Target, a Fic family protein from Enterobacteriaceae: LEGKRVREPAKDIQEVRNAIRAYELMPGWHAANISDLLTAHKTLMTGLVDRPGALRGGNVGIYRGTQVIHMAPPAAQVPRLIADLLSWLEHTELHPLIASSVFHYEFEFIHPFADGNGRMGRLWQTLILSPWRQELAWLPVETLI

Starting design, a 64-residue minibinder: ESKFEKALKKLAKVAEGQNHKEFRKSLDEILEKFGYSDDLNLKEAILLYFVIIIVAYFFFGFFN

A model of the two together, with the target as the first chain:
Amino acid sequence: LEGKRVREPAKDIQEVRNAIRAYELMPGWHAANISDLLTAHKTLMTGLVDRPGALRGGNVGIYRGTQVIHMAPPAAQVPRLIADLLSWLEHTELHPLIASSVFHYEFEFIHPFADGNGRMGRLWQTLILSPWRQELAWLPVETLI
Amino acid sequence: ESKFEKALKKLAKVAEGQNHKEFRKSLDEILEKFGYSDDLNLKEAILLYFVIIIVAYFFFGFFN
């Protein structure tokens, strides 16, 4: 009945629409592909930020309250750091659970986007784990002992 | 207590110092010994996974 307050949640609607679209597209993305990483960020953040799909151009700090807990690497280093991380991911022989968690740790250390790093990290962790989850469905639990 | 469990407790203790460089160095030592071999069973992999994720949240805050 209160239709007069519909404009405040426009960003919330866009956020939900973006997330649905990203998860629809996710099966076609390769986790170690930089173009797919940028496309995923664009998908998640379109209409929500100024530069969706672009690595950050500025330096950032991560805060807990007023305290700086991490100064992310200089923006000029981000393209190389992300390329190195993706190359590592492509070639790693670590257990998928471990590889996904190490990737997430390093991704948030690098903090490659101006905004949306948490959502991207969670999306990518899902993408990295998805092949292993298929393989696990075929293995008896007792072989893991 | 296994060698892996001992190493994991050391890693968690290093994390209490809240120094990501020291944590990363200690983590790399564990990965070299255990992460590239079949010595980790599923329970051990899950434990290491959670330690890494929890430490990442403490070091780098809540991911947005």
């Amino acid at each position: 009945l209160e239709g007069k307050r519909v404009r405040e949640p426009a960003k919330d609607i866009q956020e939900v629409r973006n997330a649905i679209r990203a998860y629809e597209l996710m099966p076609g993305w390769h986790a170690a592909n930089i173009s797919d990483l940028l496309t995923a960020h664009k998908t998640l953040m379109t209409g929500l930020v100024d530069r969706p799909g672009a690595l950050r151009g500025g330096n950032v700090g991560i805060y807990r309250g007023t305290q700086v807990i991490h100064m992310a690497p200089p923006a000029a280093q981000v393209p190389r750091l992300i390329a190195d991380l993706l190359s590592w991911l492509e070639h790693t022989e670590l257990h998928p659970l471990i590889a996904s968690s190490v990737f997430h740790y390093e991704f948030e250390f690098i903090h490659p986007f101006a905004d949306g790093n948490g959502r991207m990290g969670r999306l990518w962790q899902t993408l990295i784990l998805s092949p292993w989850r298929q393989e696990l469905a075929w293995l008896p639990v007792e072989t893991l002992i | 207590e296994s060698k892996f469990e001992k190493a994991l407790k050391k890693l968690a203790k290093v994390a209490e110092g809240q120094n990501h460089k020291e944590f990363r160095k200690s983590l790399d030592e564990i990965l070299e010994k255990f992460g590239y071999s079949d010595d980790l069973n599923l329970k051990e992999a899950i434990l290491l996974y959670f330690v890494i994720i929890i430490v990442a949240y403490f070091f780098f805050g809540f991911f947005n």

The site was largely helical, centered on the target's Leu97 to Phe109 and bordered by Gln125, Trp132, nearby loops and the strands carrying Arg64 and His70. The binder met it mainly with helices 2 and 3. All structures and binding effects described here were computed, and none of the binders was made or assayed. Each candidate was built from the best design so far, called the reference, and compared with it.

The first candidate, A45N+F59R, altered binder helix 3, where Ala45 grazed the target's Leu97 and Ile98 and Phe59 rested on its Tyr105. The pair was strongly disfavored by the calculation. No reliable pose emerged. Placing polar groups at these largely nonpolar contacts was probably costly, but this candidate could not apportion the loss.

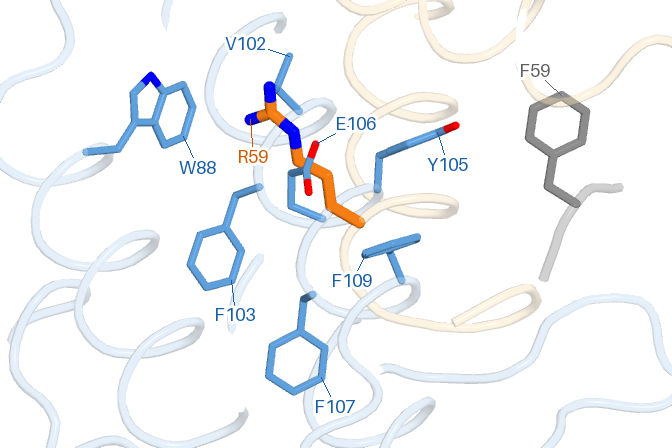
F59R is overlaid on the earlier pose, with the old side chain gray, the new one orange and target residues including Tyr105 and Phe109 blue. The close-ups each come from a single predicted structure, whose polar contacts are dashed; the text goes by what most predictions agree on, which may be fewer bonds.

A45N was then made alone, changing only the small side chain beside target Leu97 and Ile98. It was predicted to diminish binding greatly. Asn45 lay against target His95, and binder Phe60 reached target Ile62, while binder Ile52 lost target Tyr105. This replacement sufficed for a large loss, probably because an amide sheds water near these aliphatic residues without gaining a hydrogen bond in return.

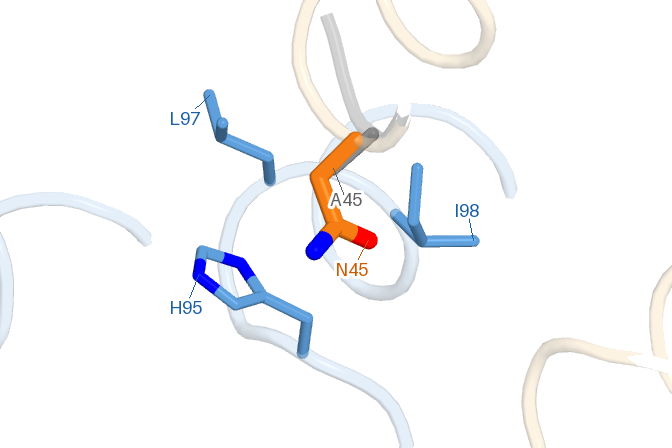
A45N is shown with target His95, Leu97 and Ile98.

Y49L replaced a helix 3 tyrosine that contacted target Leu97, Ser101 and Gln125 and hydrogen-bonded to the glutamine. The candidate was a far poorer predicted binder and could not be placed with confidence. Leucine offers neither a ring nor a side-chain hydrogen bond, and this partly polar patch apparently needed more than hydrophobic bulk.

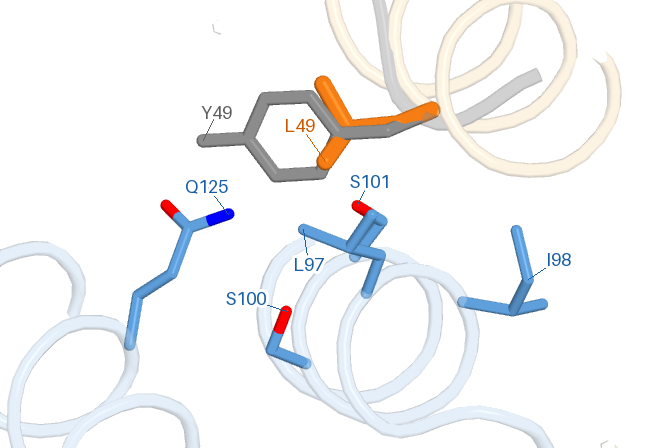
Y49L is shown with target Leu97, Ser101 and Gln125.

F60V shortened a helix 3 residue whose ring lay among target His70, Tyr105, Glu108 and Phe109. It underperformed severely in silico. Val60 retained only Glu108, and binder Ile52 lost target Tyr105. Valine was probably too small to span this aromatic cluster.

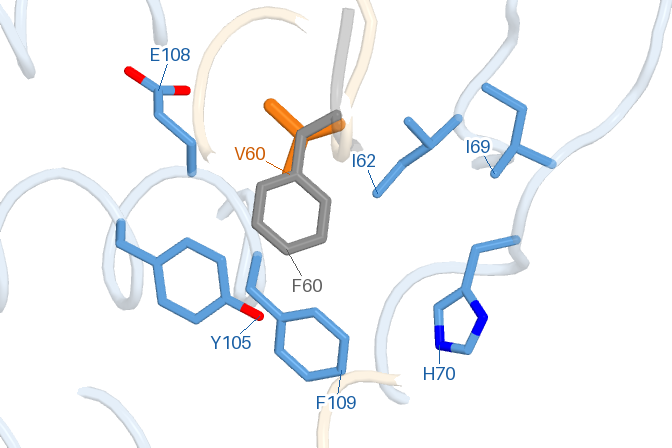
F60V is drawn among target His70, Tyr105, Glu108 and Phe109.

Y49H put a smaller ring in place of the tyrosine touching target Leu97, Ser101 and Gln125. The replacement was predicted to be beneficial, and the candidate became the reference. His49 kept those neighbors and hydrogen-bonded to the backbone of Leu97 instead of to Gln125. Elsewhere, binder Gln18 gained a hydrogen bond to target Arg64. Unlike leucine, histidine combines ring packing with a polar group, and it may have fitted this patch more closely than tyrosine.

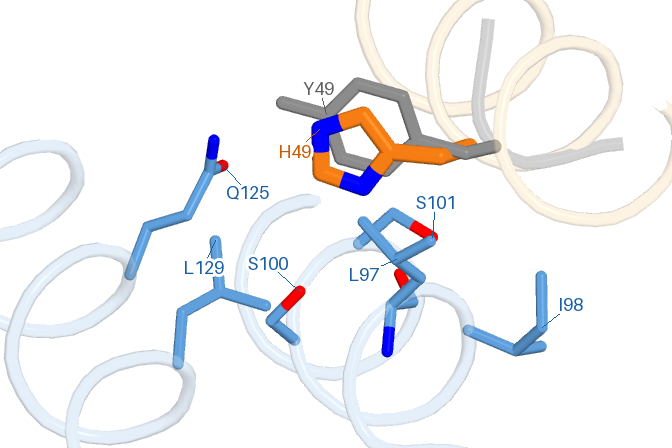
Y49H is shown with target Leu97, Ser101 and Gln125.

F63Y added a hydroxyl to a residue in the binder's terminal loop, which in the new reference leaned on target Ile62. It was predicted to be neutral and was not retained. Tyr63 only brushed target Gly118 and Arg122. Binder Phe62 gained target His104 and Glu108, whereas binder Gln18 and His49 lost target Arg64 and Gln125, respectively. These shifts may have offset one another.

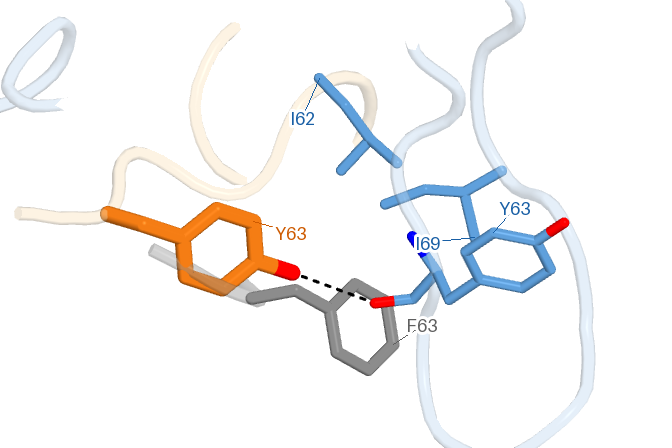
F63Y is shown near target Ile62, Tyr63 and Ile69, with the old binder overlaid on the new pose.

F58Q removed a helix 3 ring that lay against target Arg64. The calculation had no clear preference, so the reference stood. Gln58 engaged Arg64 through a backbone hydrogen bond, as Phe58 had in the starting design, suggesting that the ring was dispensable.

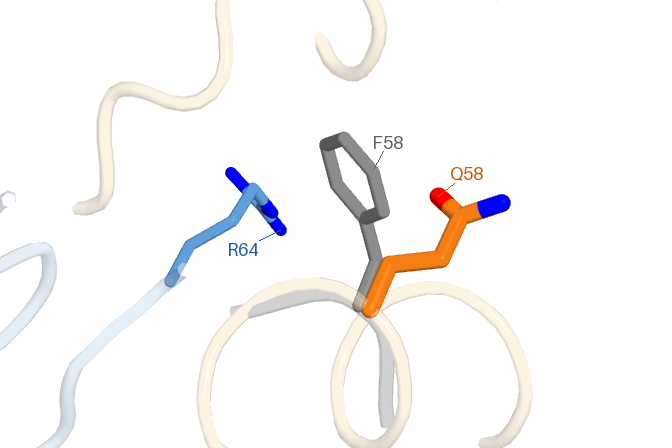
F58Q is drawn beside target Arg64.

L48Q+F58D replaced the helix 3 residues contacting target Ile98 and Arg64, respectively. The combination was predicted to be highly deleterious and gave no dependable pose. Since position 58 had tolerated glutamine, loss of the hydrophobic contact at Leu48 was a plausible cause, although aspartate's charge and low helix propensity could also have contributed.

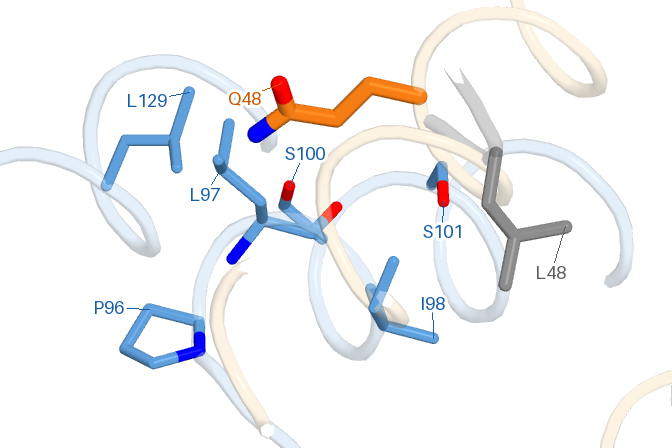
L48Q is overlaid on the earlier pose near target Leu97, Ile98 and Ser101.

L31A+I52K changed a helix 2 leucine touching target Leu94 and a helix 3 isoleucine seated on target Ser101 and Val102. The calculation strongly disfavored this candidate, and its placement was uncertain. Burying a lysine charge in the middle of the interface was a likely penalty, but its effect could not be separated from that of trimming Leu31.

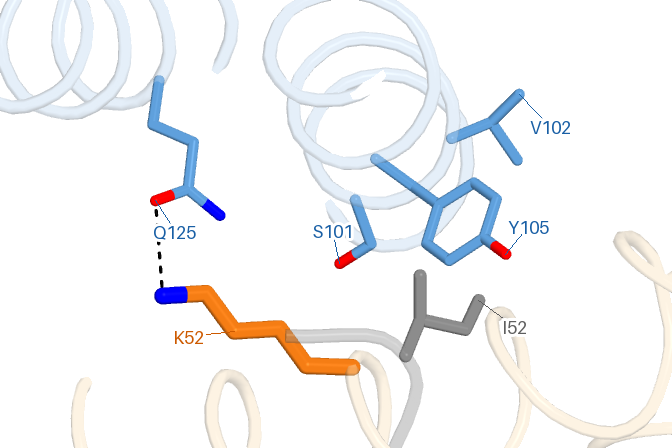
I52K is shown with target Ser101, Val102, Tyr105 and Gln125.

H49T exchanged the histidine that bonded to the target's Leu97 backbone and touched its Ser101 and Gln125. The result was a poorer predicted binder. Thr49 preserved the hydrogen bond and the packing against Leu97 and Ser101 but fell short of Gln125. Binder Ile53 lost target Ser101 and His104, although binder Ala45 gained target Ile98. The hydrogen bond alone thus seemed unable to make up for a shorter side chain.

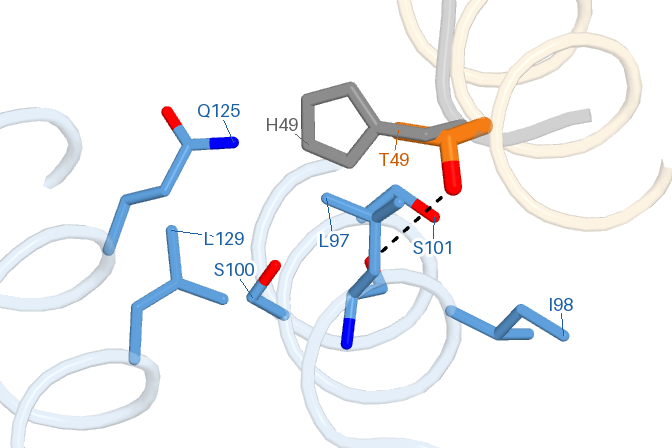
H49T is shown with target Leu97, Ser101 and Gln125.

L31I+A45L altered the leucine on target Leu94 and the alanine that now rested on target Leu97. This candidate outperformed the reference in silico and replaced it, with His49 carried along. Ile31 still contacted Leu94, while Leu45 covered target His95, Leu97 and Ile98. The bond from binder Gln18 to target Arg64 was lost. Fuller nonpolar packing at position 45 was the likelier source of the gain, consistent with the penalty for the similarly sized but polar asparagine, though neither replacement was examined alone.

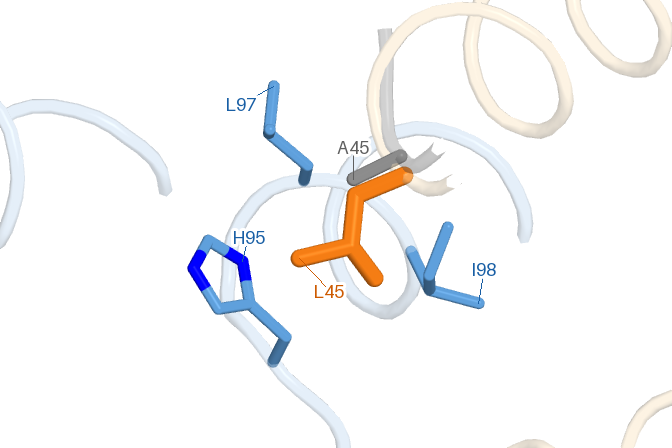
A45L is drawn against target His95, Leu97 and Ile98.

H49V+F63Y replaced the histidine spanning target Leu97, Ser101 and Gln125, together with the loop phenylalanine, now against target Glu108 and Asn117. It was predicted to diminish binding sharply. Val49 touched Leu97 and Ser101 without a hydrogen bond, and Tyr63 had no persistent partner. Binder Ile52 lost target Val102, and binder Ile53 lost target Ser101 and His104. Because F63Y had been neutral in the previous reference, the short, nonpolar valine was probably responsible.

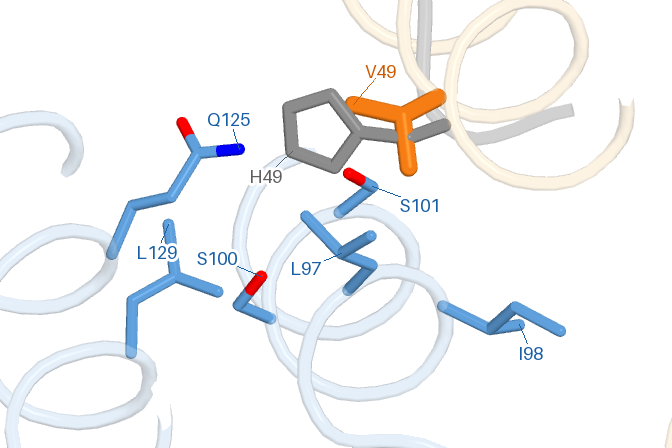
H49V is shown with target Leu97, Ser101 and Gln125.

F63D substituted an acid for the ring on target Glu108 and Asn117. Predicted binding was essentially unchanged, and the reference was kept. Asp63 made no lasting contact, while binder Tyr57 gained a backbone hydrogen bond to target Arg64. The contacts of position 63 appeared to contribute little.

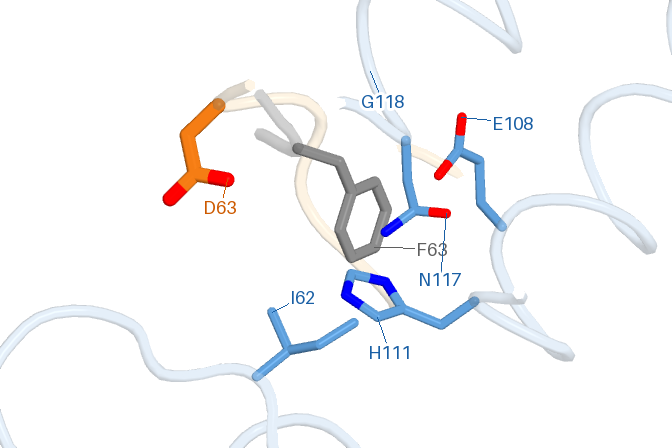
F63D is drawn near target Glu108, His111 and Asn117.

H20V replaced a helix 2 histidine that lay against target Tyr105 and Phe109 and hydrogen-bonded to the tyrosine. The candidate underperformed in silico. Val20 contacted target Ile69, His70 and Phe109, with a backbone hydrogen bond to Tyr105. Binder Lys21 and Arg24 also reached Phe109, and binder Gln18 regained target Arg64. However, binder Leu45 lost target Leu97, and binder Ile52 lost target Val102 and Tyr105. Looser packing along helix 3 may have outweighed the added contacts.

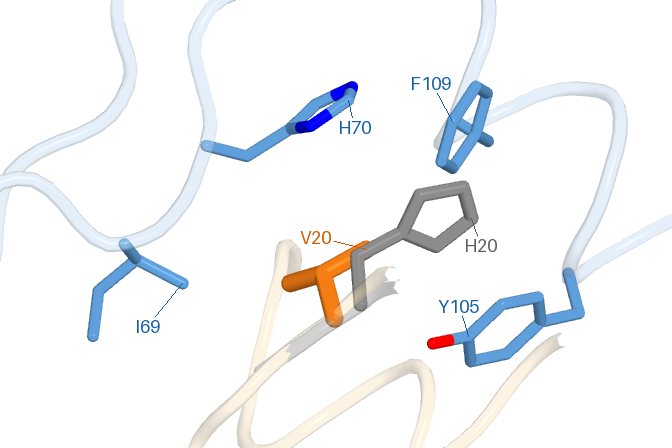
H20V is shown with target Ile69, His70, Tyr105 and Phe109, with the old binder overlaid on the new pose.

F63W enlarged the loop residue contacting target Glu108 and Asn117. It was neither favored nor disfavored by the calculation and was not adopted. Trp63 merely skimmed target Arg122, so the larger ring apparently found no pocket to fill.

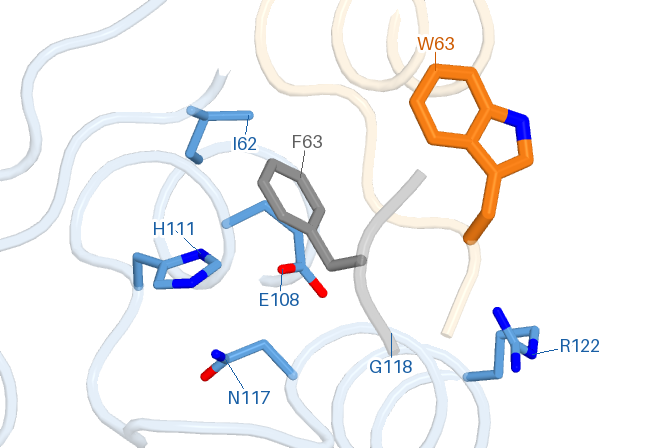
F63W is shown near target Glu108, Asn117 and Arg122.

L42E introduced a charge early in helix 3, where leucine rested on target Trp132. The replacement was predicted to be neutral, leaving the reference in place. Glu42 made only glancing contact with target Trp132 and Leu136, and binder Ile46 gained target Leu97. At this edge of the interface, the carboxylate could probably remain in water.

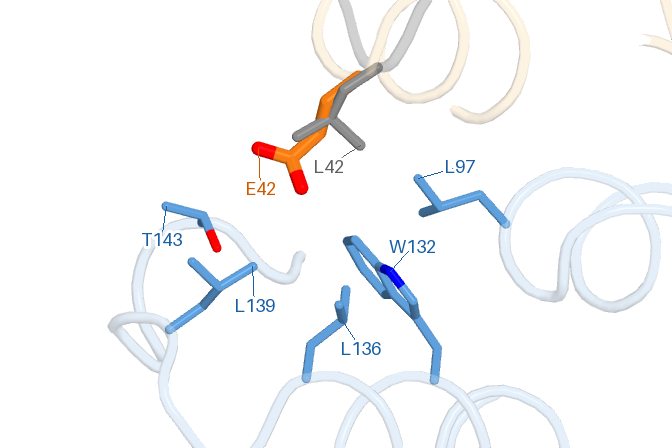
L42E is drawn with target Leu97, Trp132 and Leu136.

The best design overall carried L31I+A45L+Y49H and was a far better predicted binder than the starting design, with a confidently modelled interface. Its sequence was: ESKFEKALKKLAKVAEGQNHKEFRKSLDEIIEKFGYSDDLNLKELILLHFVIIIVAYFFFGFFN

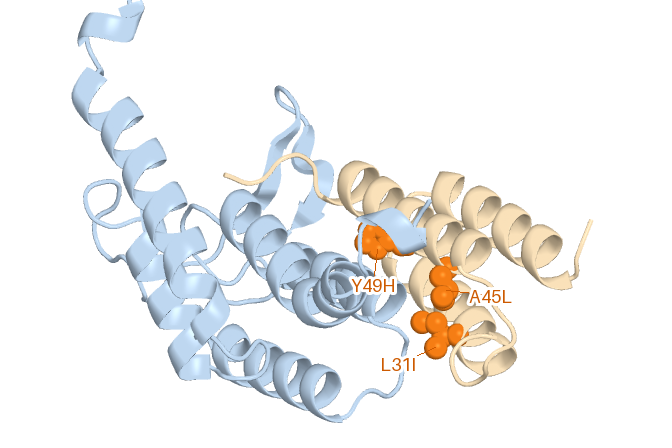
The final complex is shown with the target pale blue, the binder pale orange and the side chains that differ from the start as orange spheres.

Taken together, the predictions favored a mostly hydrophobic face on binder helix 3, with a hydrogen-bonding residue at position 49. Histidine served best there, bonding to the target's Leu97 backbone while reaching its Gln125. They also favored a large ring at binder position 60, among target His70, Tyr105 and Phe109, and histidine over valine at position 20, beside target Tyr105. Binder Leu45, over target Leu97 and Ile98, was favored in combination with Ile31, on target Leu94. Keeping binder Leu48, Ile52 and Phe59 nonpolar appeared prudent, although they were changed only in paired replacements.

The changes to avoid, according to the predictions, were asparagine at binder position 45, valine at 60, and short or purely aliphatic side chains at 49. Binder positions 42, 58 and 63 each accepted a polar or charged residue with little predicted effect on binding, and so seemed to offer the most freedom.